Substitutions in a nanobody against a GTP cyclohydrolase 1 type 2 homolog

The target was a GTP cyclohydrolase 1 type 2 homolog from Thermodesulfobacteriales.

Target sequence: MEIAVEDICQWVEEWAPAGWAEEWDNVGLQFGSLRAPVRHLGLALELTPAVAKWVREEKIDCLLTHHPVFFRPLKRLSAEDPWEALILGLIREGVTVVSYHTNLDVAPGGVTEALGKGLGLRMGEPLRPRKEDPRVGLGRLAEVPEPLSLAELAERLARLVKAPVFLVGEGELRLRRVALCAGSGMDLLPEVLQNQAQAFITGDVKHHAARVAEVSGVALVVSDHYALEEYFWQKLARKIAQEFPAIRVSYFRGKGPFQQILPKEA

Starting nanobody, numbered sequentially along the chain: QVQLQESGGGLVQAGGSLRLSCAASAATSSFNYEGWYRQAPGKERAAAAAAFLTGNTYAADSVKGRFTISRDNAKNTVYLQMNSLKPEDTAVYYCAADEGGDYDADYWGQGTQVTVSS

Co-folded model of the target and the binder:
């Protein structure tokens, strides 16, 4: 049985249609061919020089990323631009690249919902649901099934995503209802307030936005954007391997661009 | 592995009422989501009403104020009370539920026909 890139795409789009992506987004084929055969599928959160090197060394036929390669139309691809040269290299090697981004963020069983389940939460509805299907949308409300403090939730997140976590709020606050948005979710703060969530788990929080949440009585549990999204991407690799046993599936374990440096104690 | 069974459909005159039931083979208190979808002839299946574990409910604009979802956890049953029915409410109604599994968590009933005559 020969698997083509389009077979994998069809499987993803059955449960997370491309049409669920935000209007500004660019999901689906980035470059290559949907008809290309796939013997070795690679998953990575995003394309980087390290990922491109890995793709070539492992002889990966198709790369599936969460973050699109192209967000804006290109007028040219030039070998003089280091980023464009990296793309040109992959094209010359015959690699197909596909991305699924905000359609997976909004989907039931997608990026944010998986994060909440991994934290042991009971998952509710999206913070910003689609009009036609209330299970689809940005962010998630969640209920805490057992007594849990803000500090304990933060510790769970740190262990789950293996990244530092920052708190805004009182560590002893007992939680019943929380909200989540993996990646960058602070523009959902109005919906967090409207739904009376006590804490919001997200990334990419600017200082002023953190102060607004604090004054509004909403605690924050903040971690790295990459780490928050990678949790789901690892699970997706395993699921695709189960669904398509005829192909080899490999996962690139990477890091986000930030690294933490703490001063040493005297 | 949860099985859902709808009942209560049928033929009713415009302005009438029906109550749909959805019996579950597992405790409904364990569900994160329970809802009713409908598919009219030549149309795509769309959500009509739903209840979430948070206590929040959803109703499509076309049915707001007329349809009410409720739950009897002792009987593992979800109800859809449909009042002031209109011919455009004619559809096959499906019960759906989610226990919070990955990607493929939804359980669906077989559907029950509701026909509203003018």
């Amino acid at each position: 049985m020969e698997i083509a890139v389009e077979d994998i795409c069809q499987w993803v789009e059955e449960w997370a249609p491309a049409g669920w992506a935000e209007e500004w987004d660019n999901v689906g084929l980035q470059f290559g061919s949907l008809r290309a055969p796939v013997r070795h599928l690679g998953l990575a959160l995003e394309l980087t020089p390290a990922v491109a090197k890995w793709v070539r060394e492992e002889k990966i036929d198709c790369l599936l990323t969460h973050h699109p390669v192209f967000f804006r139309p290109l007028k040219r691809l030039s070998a003089e631009d280091p980023w464009e040269a990296l793309i040109l290299g992959l094209i010359r090697e015959g690699v197909t690249v596909v991305s699924y981004h905000t359609n997976l963020d909004v989907a039931p069983g997608g990026v944010t919902e998986a994060l909440g389940k991994g934290l042991g939460l009971r998952m509710g509805e999206p913070l910003r649901p689609r009009k036609e299907d209330p299970r689809v949308g940005l962010g998630r409300l969640a209920e805490v099934p057992e007594p849990l403090s803000l500090a304990e939730l933060a510790e769970r997140l740190a262990r789950l995503v293996k990244a530092p976590v920052f708190l805004v709020g009182e560590g002893e606050l007992r939680l019943r209802r929380v909200a989540l948005c993996a990646g960058s979710g602070m523009d959902l703060l109005p919906e967090v307030l409207q739904n009376q969530a006590q804490a919001f788990i997200t990334g990419d929080v600017k200082h002023h936005a953190a102060r607004v949440a604090e004054v509004s009585g909403v605690a924050l549990v903040v971690s790295d954007h990459y780490a928050l999204e990678e949790y789901f991407w690892q699970k997706l690799a395993r699921k695709i391997a189960q669904e398509f046993p005829a192909i080899r599936v490999s996962y690139f374990r990477g890091k986000g661009p930030f690294q933490q440096i703490l001063p040493k104690e005297a | 592995q949860v099985q859902l069974q709808e009942s209560g459909g049928g033929l009713v005159q415009a302005g009438g009422s029906l109550r749909l039931s959805c019996a579950a083979s597992a405790a409904t208190s364990s569900f994160n989501y329970e809802g009713w979808y409908r598919q009219a002839p030549g149309k795509e299946r769309a959500a009509a009403a739903a209840a979430f574990l948070t206590g929040n409910t959803y109703a499509a604009d076309s049915v707001k104020g007329r349809f009410t979802i409720s739950r009897d956890n002792a009987k593992n049953t979800v109800y859809l009370q449909m009042n002031s029915l209109k011919p455009e409410d004619t559809a096959v109604y499906y019960c759906a539920a989610d226990e919070g599994g990955d990607y493929d968590a939804d359980y669906w009933g077989q559907g029950t026909q509701v026909t509203v005559s003018s």

All structures and binding outcomes here were computed from models, and none was measured.

Mutant 1. The nanobody with Asn32Lys in CDR1 and Leu53Ser in CDR2 was predicted to bind far worse than the starting design. Leu53 had rested on the target's Arg122, Met123, Gly124 and Glu143, while Asn32 had only grazed Arg122 and Met123. The mutant could not be placed reliably. Lost nonpolar contact or a new positive charge near Arg122 might have been responsible.

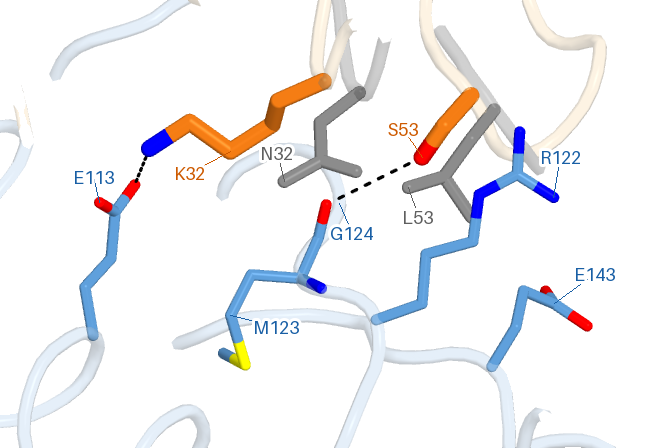
Leu53Ser and Asn32Lys near the target's Arg122, Met123 and Glu143, with old side chains gray, new ones orange and target residues blue. These views use one predicted model apiece and draw its polar contacts as dashes; the text counts only contacts that most of the models share.

Mutant 2. Tyr58Gln, in CDR2, was strongly disfavored by the calculation, so the starting design remained the current lead. The tyrosine had lain against the target's Pro134 and hydrogen-bonded to the backbone of its Lys131. Glutamine can form hydrogen bonds but has no ring to lay on a proline, which may be why no dependable binding position emerged.

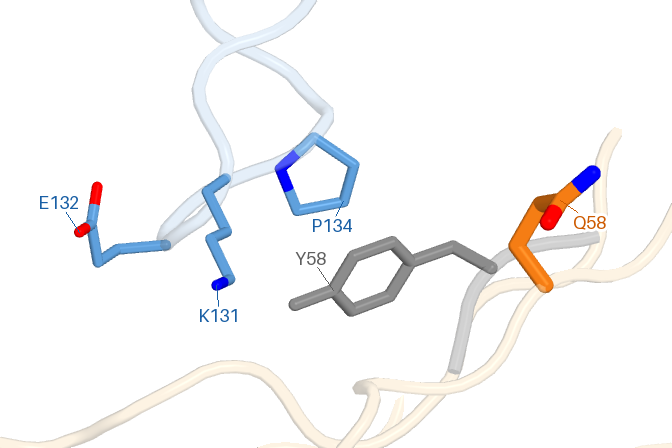
Tyr58Gln, laid onto the earlier design's pose, with the target's Lys131, Glu132 and Pro134.

Mutant 3. Ser30Ala in CDR1 with Asp102Ser in CDR3 was predicted to be tolerated, making little difference, and was not kept. The nanobody lost Ser30's backbone hydrogen bond to the target's Arg122, Asp102's salt bridge to Lys235 and Gly101's backbone bond to Lys117. In possible compensation, its Ala47 gained a backbone bond to the target's Glu132, and its Tyr103 reached Trp11.

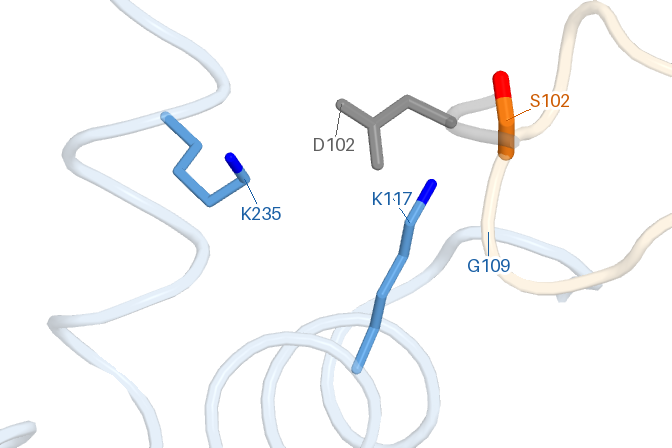
Asp102Ser near the target's Gly109, Lys117 and Lys235.

Mutant 4. Thr54Tyr with Asn56Lys, both in CDR2, came out far behind in the prediction, with no trustworthy placement. Both original residues had hydrogen-bonded to the target's Glu125. Thr54 had also fitted against its Glu143 and Arg177, bonding to the latter through the backbone. Two much larger side chains may have crowded this site, even though lysine's charge complements glutamate.

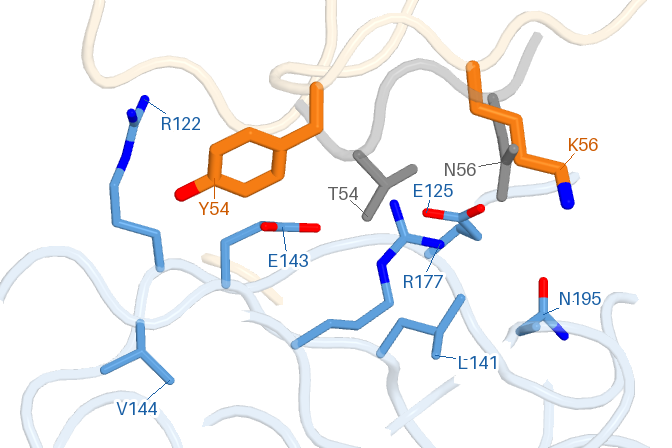
Thr54Tyr and Asn56Lys, laid onto the earlier design's pose, near the target's Glu125, Glu143 and Arg177.

Mutant 5. Asn56Lys, now paired with Gly100Asp in CDR3, was predicted to be very damaging. Asn56 had bonded to the target's Glu125, and Gly100 had just brushed its Lys117. Each new charge was opposite to its neighbor on the target, yet the complex was too uncertain to interpret, and neither substitution could be singled out.

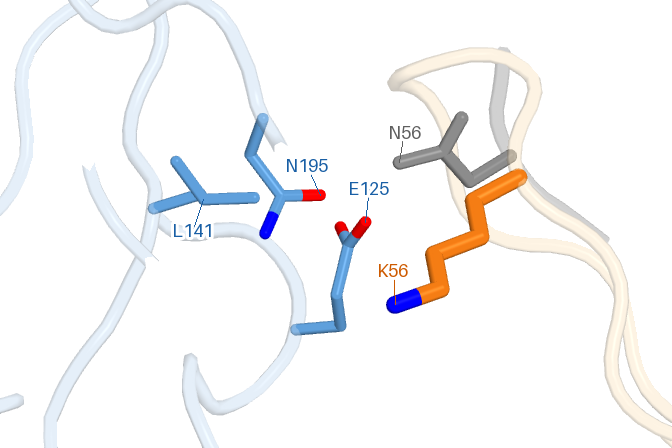
Asn56Lys near the target's Glu125, Leu141 and Asn195.

Mutant 6. With Phe52Gly in CDR2, predicted binding was much worse. The phenylalanine ring had covered the target's Glu125 and Pro134, linking a strand to a loop. Glycine removed that surface and probably loosened CDR2, and the model found no convincing fit.

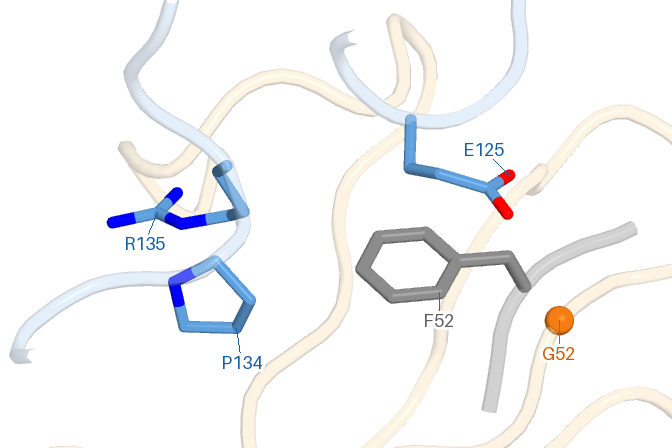
Phe52Gly, laid onto the earlier design's pose, with the target's Glu125, Pro134 and Arg135.

Mutant 7. Tyr58Val fell well behind the current lead in the prediction and gave no reliable complex. Valine is nonpolar, but it lacks tyrosine's broad face for the target's Pro134 and its hydroxyl for the Lys131 backbone. Hydrophobicity alone appeared insufficient.

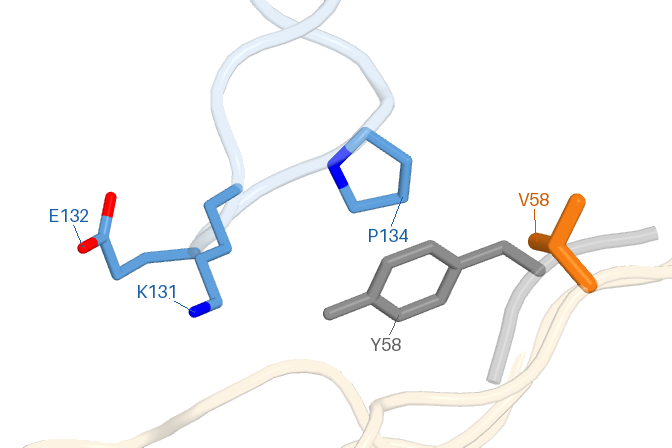
Tyr58Val, laid onto the earlier design's pose, beside the target's Lys131 and Pro134.

Mutant 8. The calculation heavily disfavored Tyr58Thr combined with Asp102Glu, leaving the nanobody's position unresolved. Glutamate preserved the charge that had paired with the target's Lys235, whereas threonine removed the ring from its Pro134. The earlier mutants made position 58 the likelier cause, although this pair could not prove it.

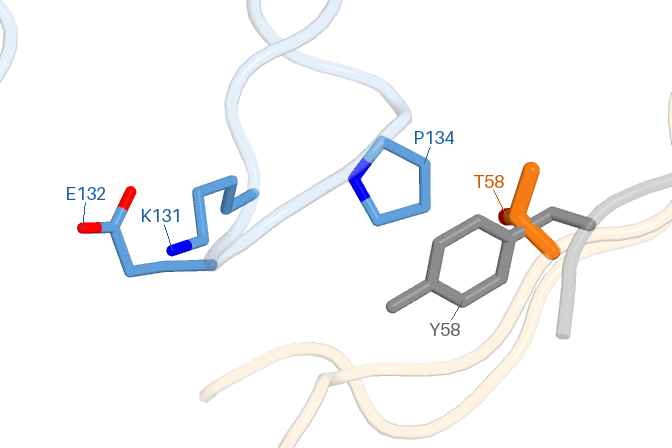
Tyr58Thr beside the target's Lys131, Glu132 and Pro134.

Mutant 9. Asn56Ser was predicted to bind far worse, again without a dependable placement. Serine is polar but shorter, and may not have reached the target's Glu125 as the asparagine amide had. Together with the lysine mutants, this suggested a need for a hydrogen-bond donor of a particular length.

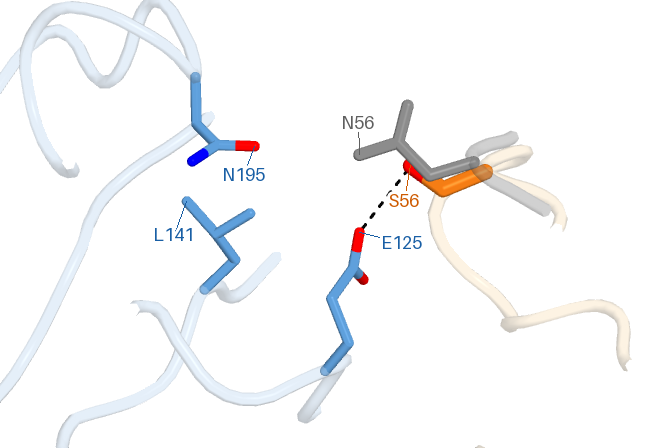
Asn56Ser near the target's Glu125, Leu141 and Asn195.

Mutant 10. Tyr58Arg was predicted to be severely damaging, and its complex remained uncertain. Arginine offers length and hydrogen-bond donors, but these apparently could not replace a rigid aromatic ring on the target's Pro134. It also introduced positive charge near the target's Lys131.

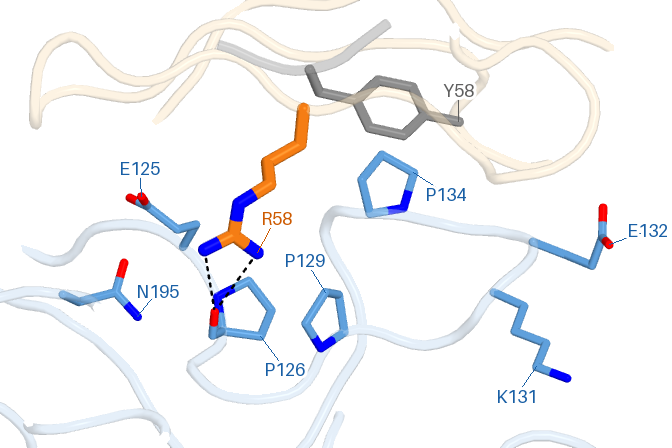
Tyr58Arg among the target's Glu125, Lys131, Glu132 and Pro134.

Mutant 11. Tyr58Pro with Asp106Glu in CDR3 also came out far behind in the prediction, with no credible fit. Glutamate retained the charge that had bridged to the target's Arg135. Proline removed the aromatic contact with its Pro134 and may have distorted the nanobody's backbone, making it the more plausible cause.

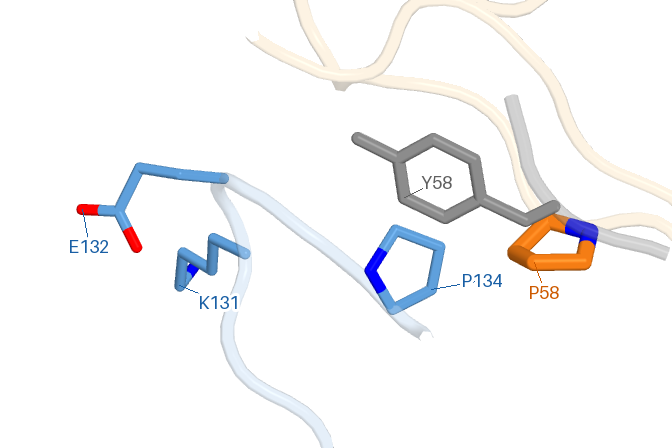
Tyr58Pro beside the target's Lys131, Glu132 and Pro134.

Mutant 12. Ser30Gln with Thr54Tyr was strongly disfavored by the calculation and could not be positioned reliably. Ser30 had bonded to the target's Arg122 only through its backbone, while Thr54 had nestled among Glu125, Glu143 and Arg177. Tyrosine may have been too bulky there, though it was never tested alone.

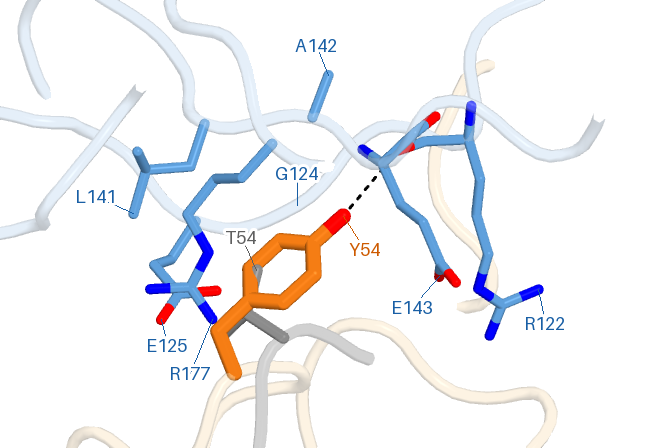
Thr54Tyr among the target's Glu125, Glu143 and Arg177.

Mutant 13. Phe52Trp was predicted to be advantageous and became the current lead. Tryptophan kept the contacts with the target's Glu125 and Pro134 and extended to Gly124, Pro126 and Arg135. The nanobody lost the backbone bonds from Ser30 to the target's Arg122 and from Gly101 to its Lys117, but the wider ring apparently outweighed them. Glycine, phenylalanine and tryptophan thus ranked in order of size.

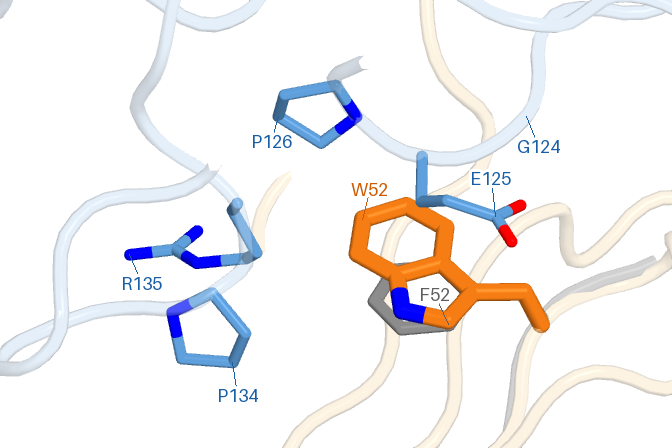
Phe52Trp with the target's Gly124, Glu125, Pro126, Pro134 and Arg135.

Mutant 14. Leu53Val, added to the Trp52 design, came out ahead in the prediction and was carried forward. Valine touched the target's Arg122 and Glu143, just as leucine had in the current lead, so its own contacts did not explain the gain. Elsewhere in the nanobody, Ser30 recovered its bond to Arg122, Tyr37 and Asp106 settled against the target's Arg135, and Asn32 let go of Met123. The smaller side chain may have allowed a subtle reseating.

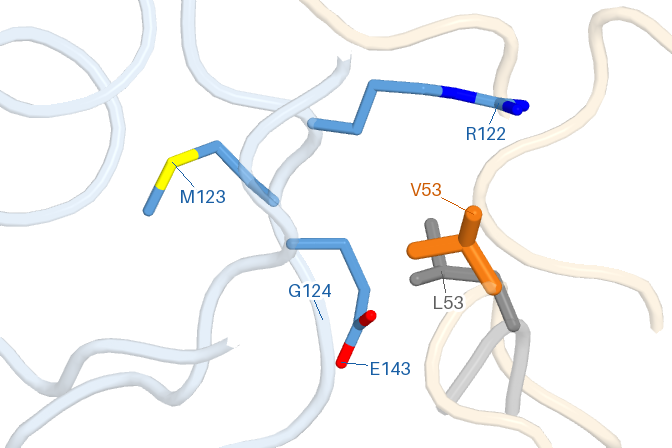
Leu53Val near the target's Arg122, Met123, Gly124 and Glu143.

Mutant 15. Tyr33Thr in CDR1 was predicted to bind worse and was dropped. Tyrosine had leaned on the target's Arg135, as aromatic rings often do with arginine, while threonine made no lasting contact. The nanobody's Ser30 bond to Arg122 and Asp106's close fit against Arg135 also disappeared. New contacts from its Thr54 to the target's Arg177 and from its Asp61 to Lys131 evidently did not compensate.

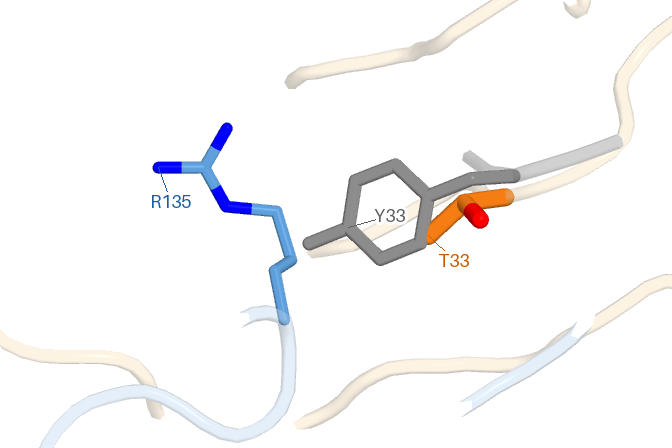
Tyr33Thr beside the target's Arg135.

Mutant 16. Tyr103Phe with Asp106Leu, both in CDR3, was favored by the calculation and became the current lead. Phe103 stayed against the target's Trp15, Phe232 and Lys239, gave up tyrosine's contact and hydrogen bond with Lys235, and gained Leu236 and a backbone bond to Gly109. This largely nonpolar helical patch plausibly suited a plain ring. Leu106 still lay against the target's Arg135, without the salt bridge. The nanobody's Asp102 gained a salt bridge to the target's Lys117, while its Tyr37 lost a bond to Asp133 and its close fit against Arg135. Neither substitution could be credited separately.

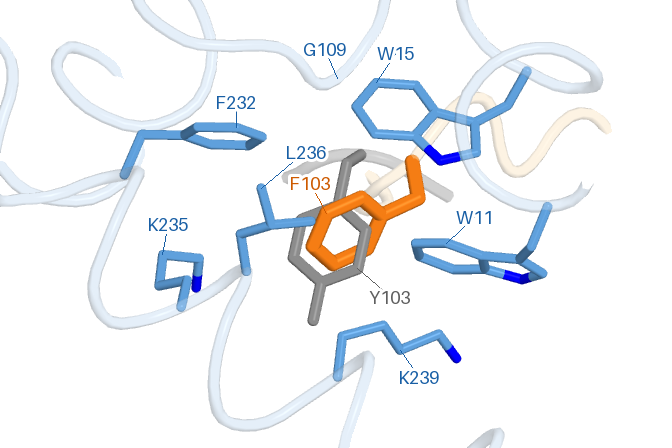
Tyr103Phe among the target's Trp15, Gly109, Phe232, Lys235, Leu236 and Lys239.

Mutant 17. Asp102Glu left predicted binding about the same and was not retained. Aspartate had formed salt bridges to the target's Lys117 and Lys235, and glutamate kept only the Lys235 bridge. As with the earlier serine, the exact pairing seemed to matter little, perhaps because lysine side chains are flexible.

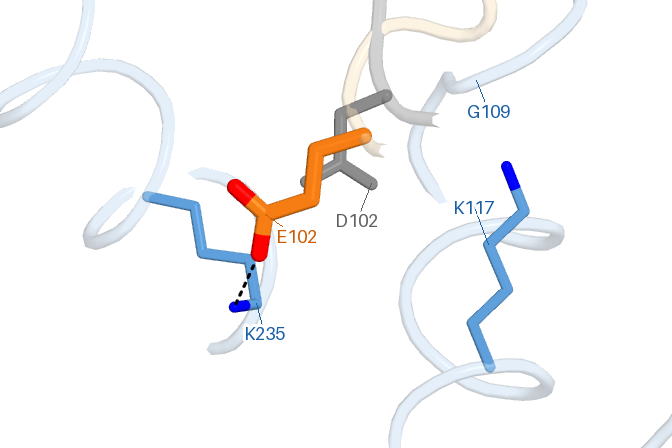
Asp102Glu near the target's Gly109, Lys117 and Lys235.

The best design overall was mutant 16, carrying Phe52Trp, Leu53Val, Tyr103Phe and Asp106Leu. It had a confidently modeled interface and was predicted to bind far better than the start.

Final sequence: QVQLQESGGGLVQAGGSLRLSCAASAATSSFNYEGWYRQAPGKERAAAAAAWVTGNTYAADSVKGRFTISRDNAKNTVYLQMNSLKPEDTAVYYCAADEGGDFDALYWGQGTQVTVSS

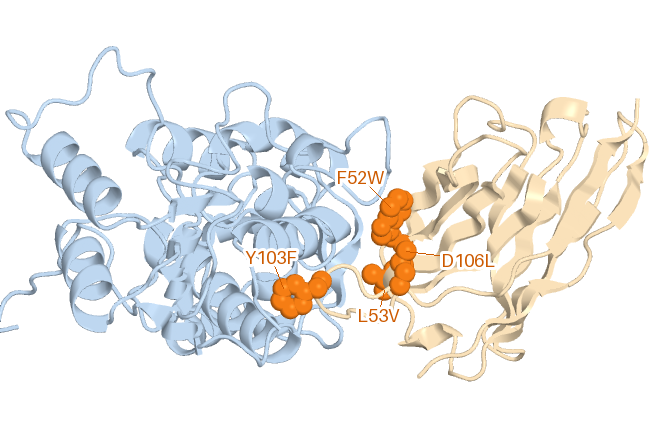
The final complex, with the target pale blue, the nanobody pale orange and side chains that differ from the start as orange spheres.

Above all, the predictions favored aromatic cover for the target's Pro134 and Arg135, supplied by the nanobody's Trp52, Tyr58 and Tyr33. Tyr58 ended on Pro134 without its Lys131 bond, suggesting that the ring mattered most. Beside the target's Arg122, they favored compact, nonpolar valine at nanobody position 53, and around its Glu125, the modest polar side chains of Thr54 and Asn56. In CDR3, they favored Phe103 on the target's Trp15, Phe232 and Leu236 together with Leu106 on Arg135, while position 102 was more forgiving. The predictions argued against removing the rings at nanobody positions 33, 52 or 58, replacing Asn56 and, less certainly, adding bulk at position 54.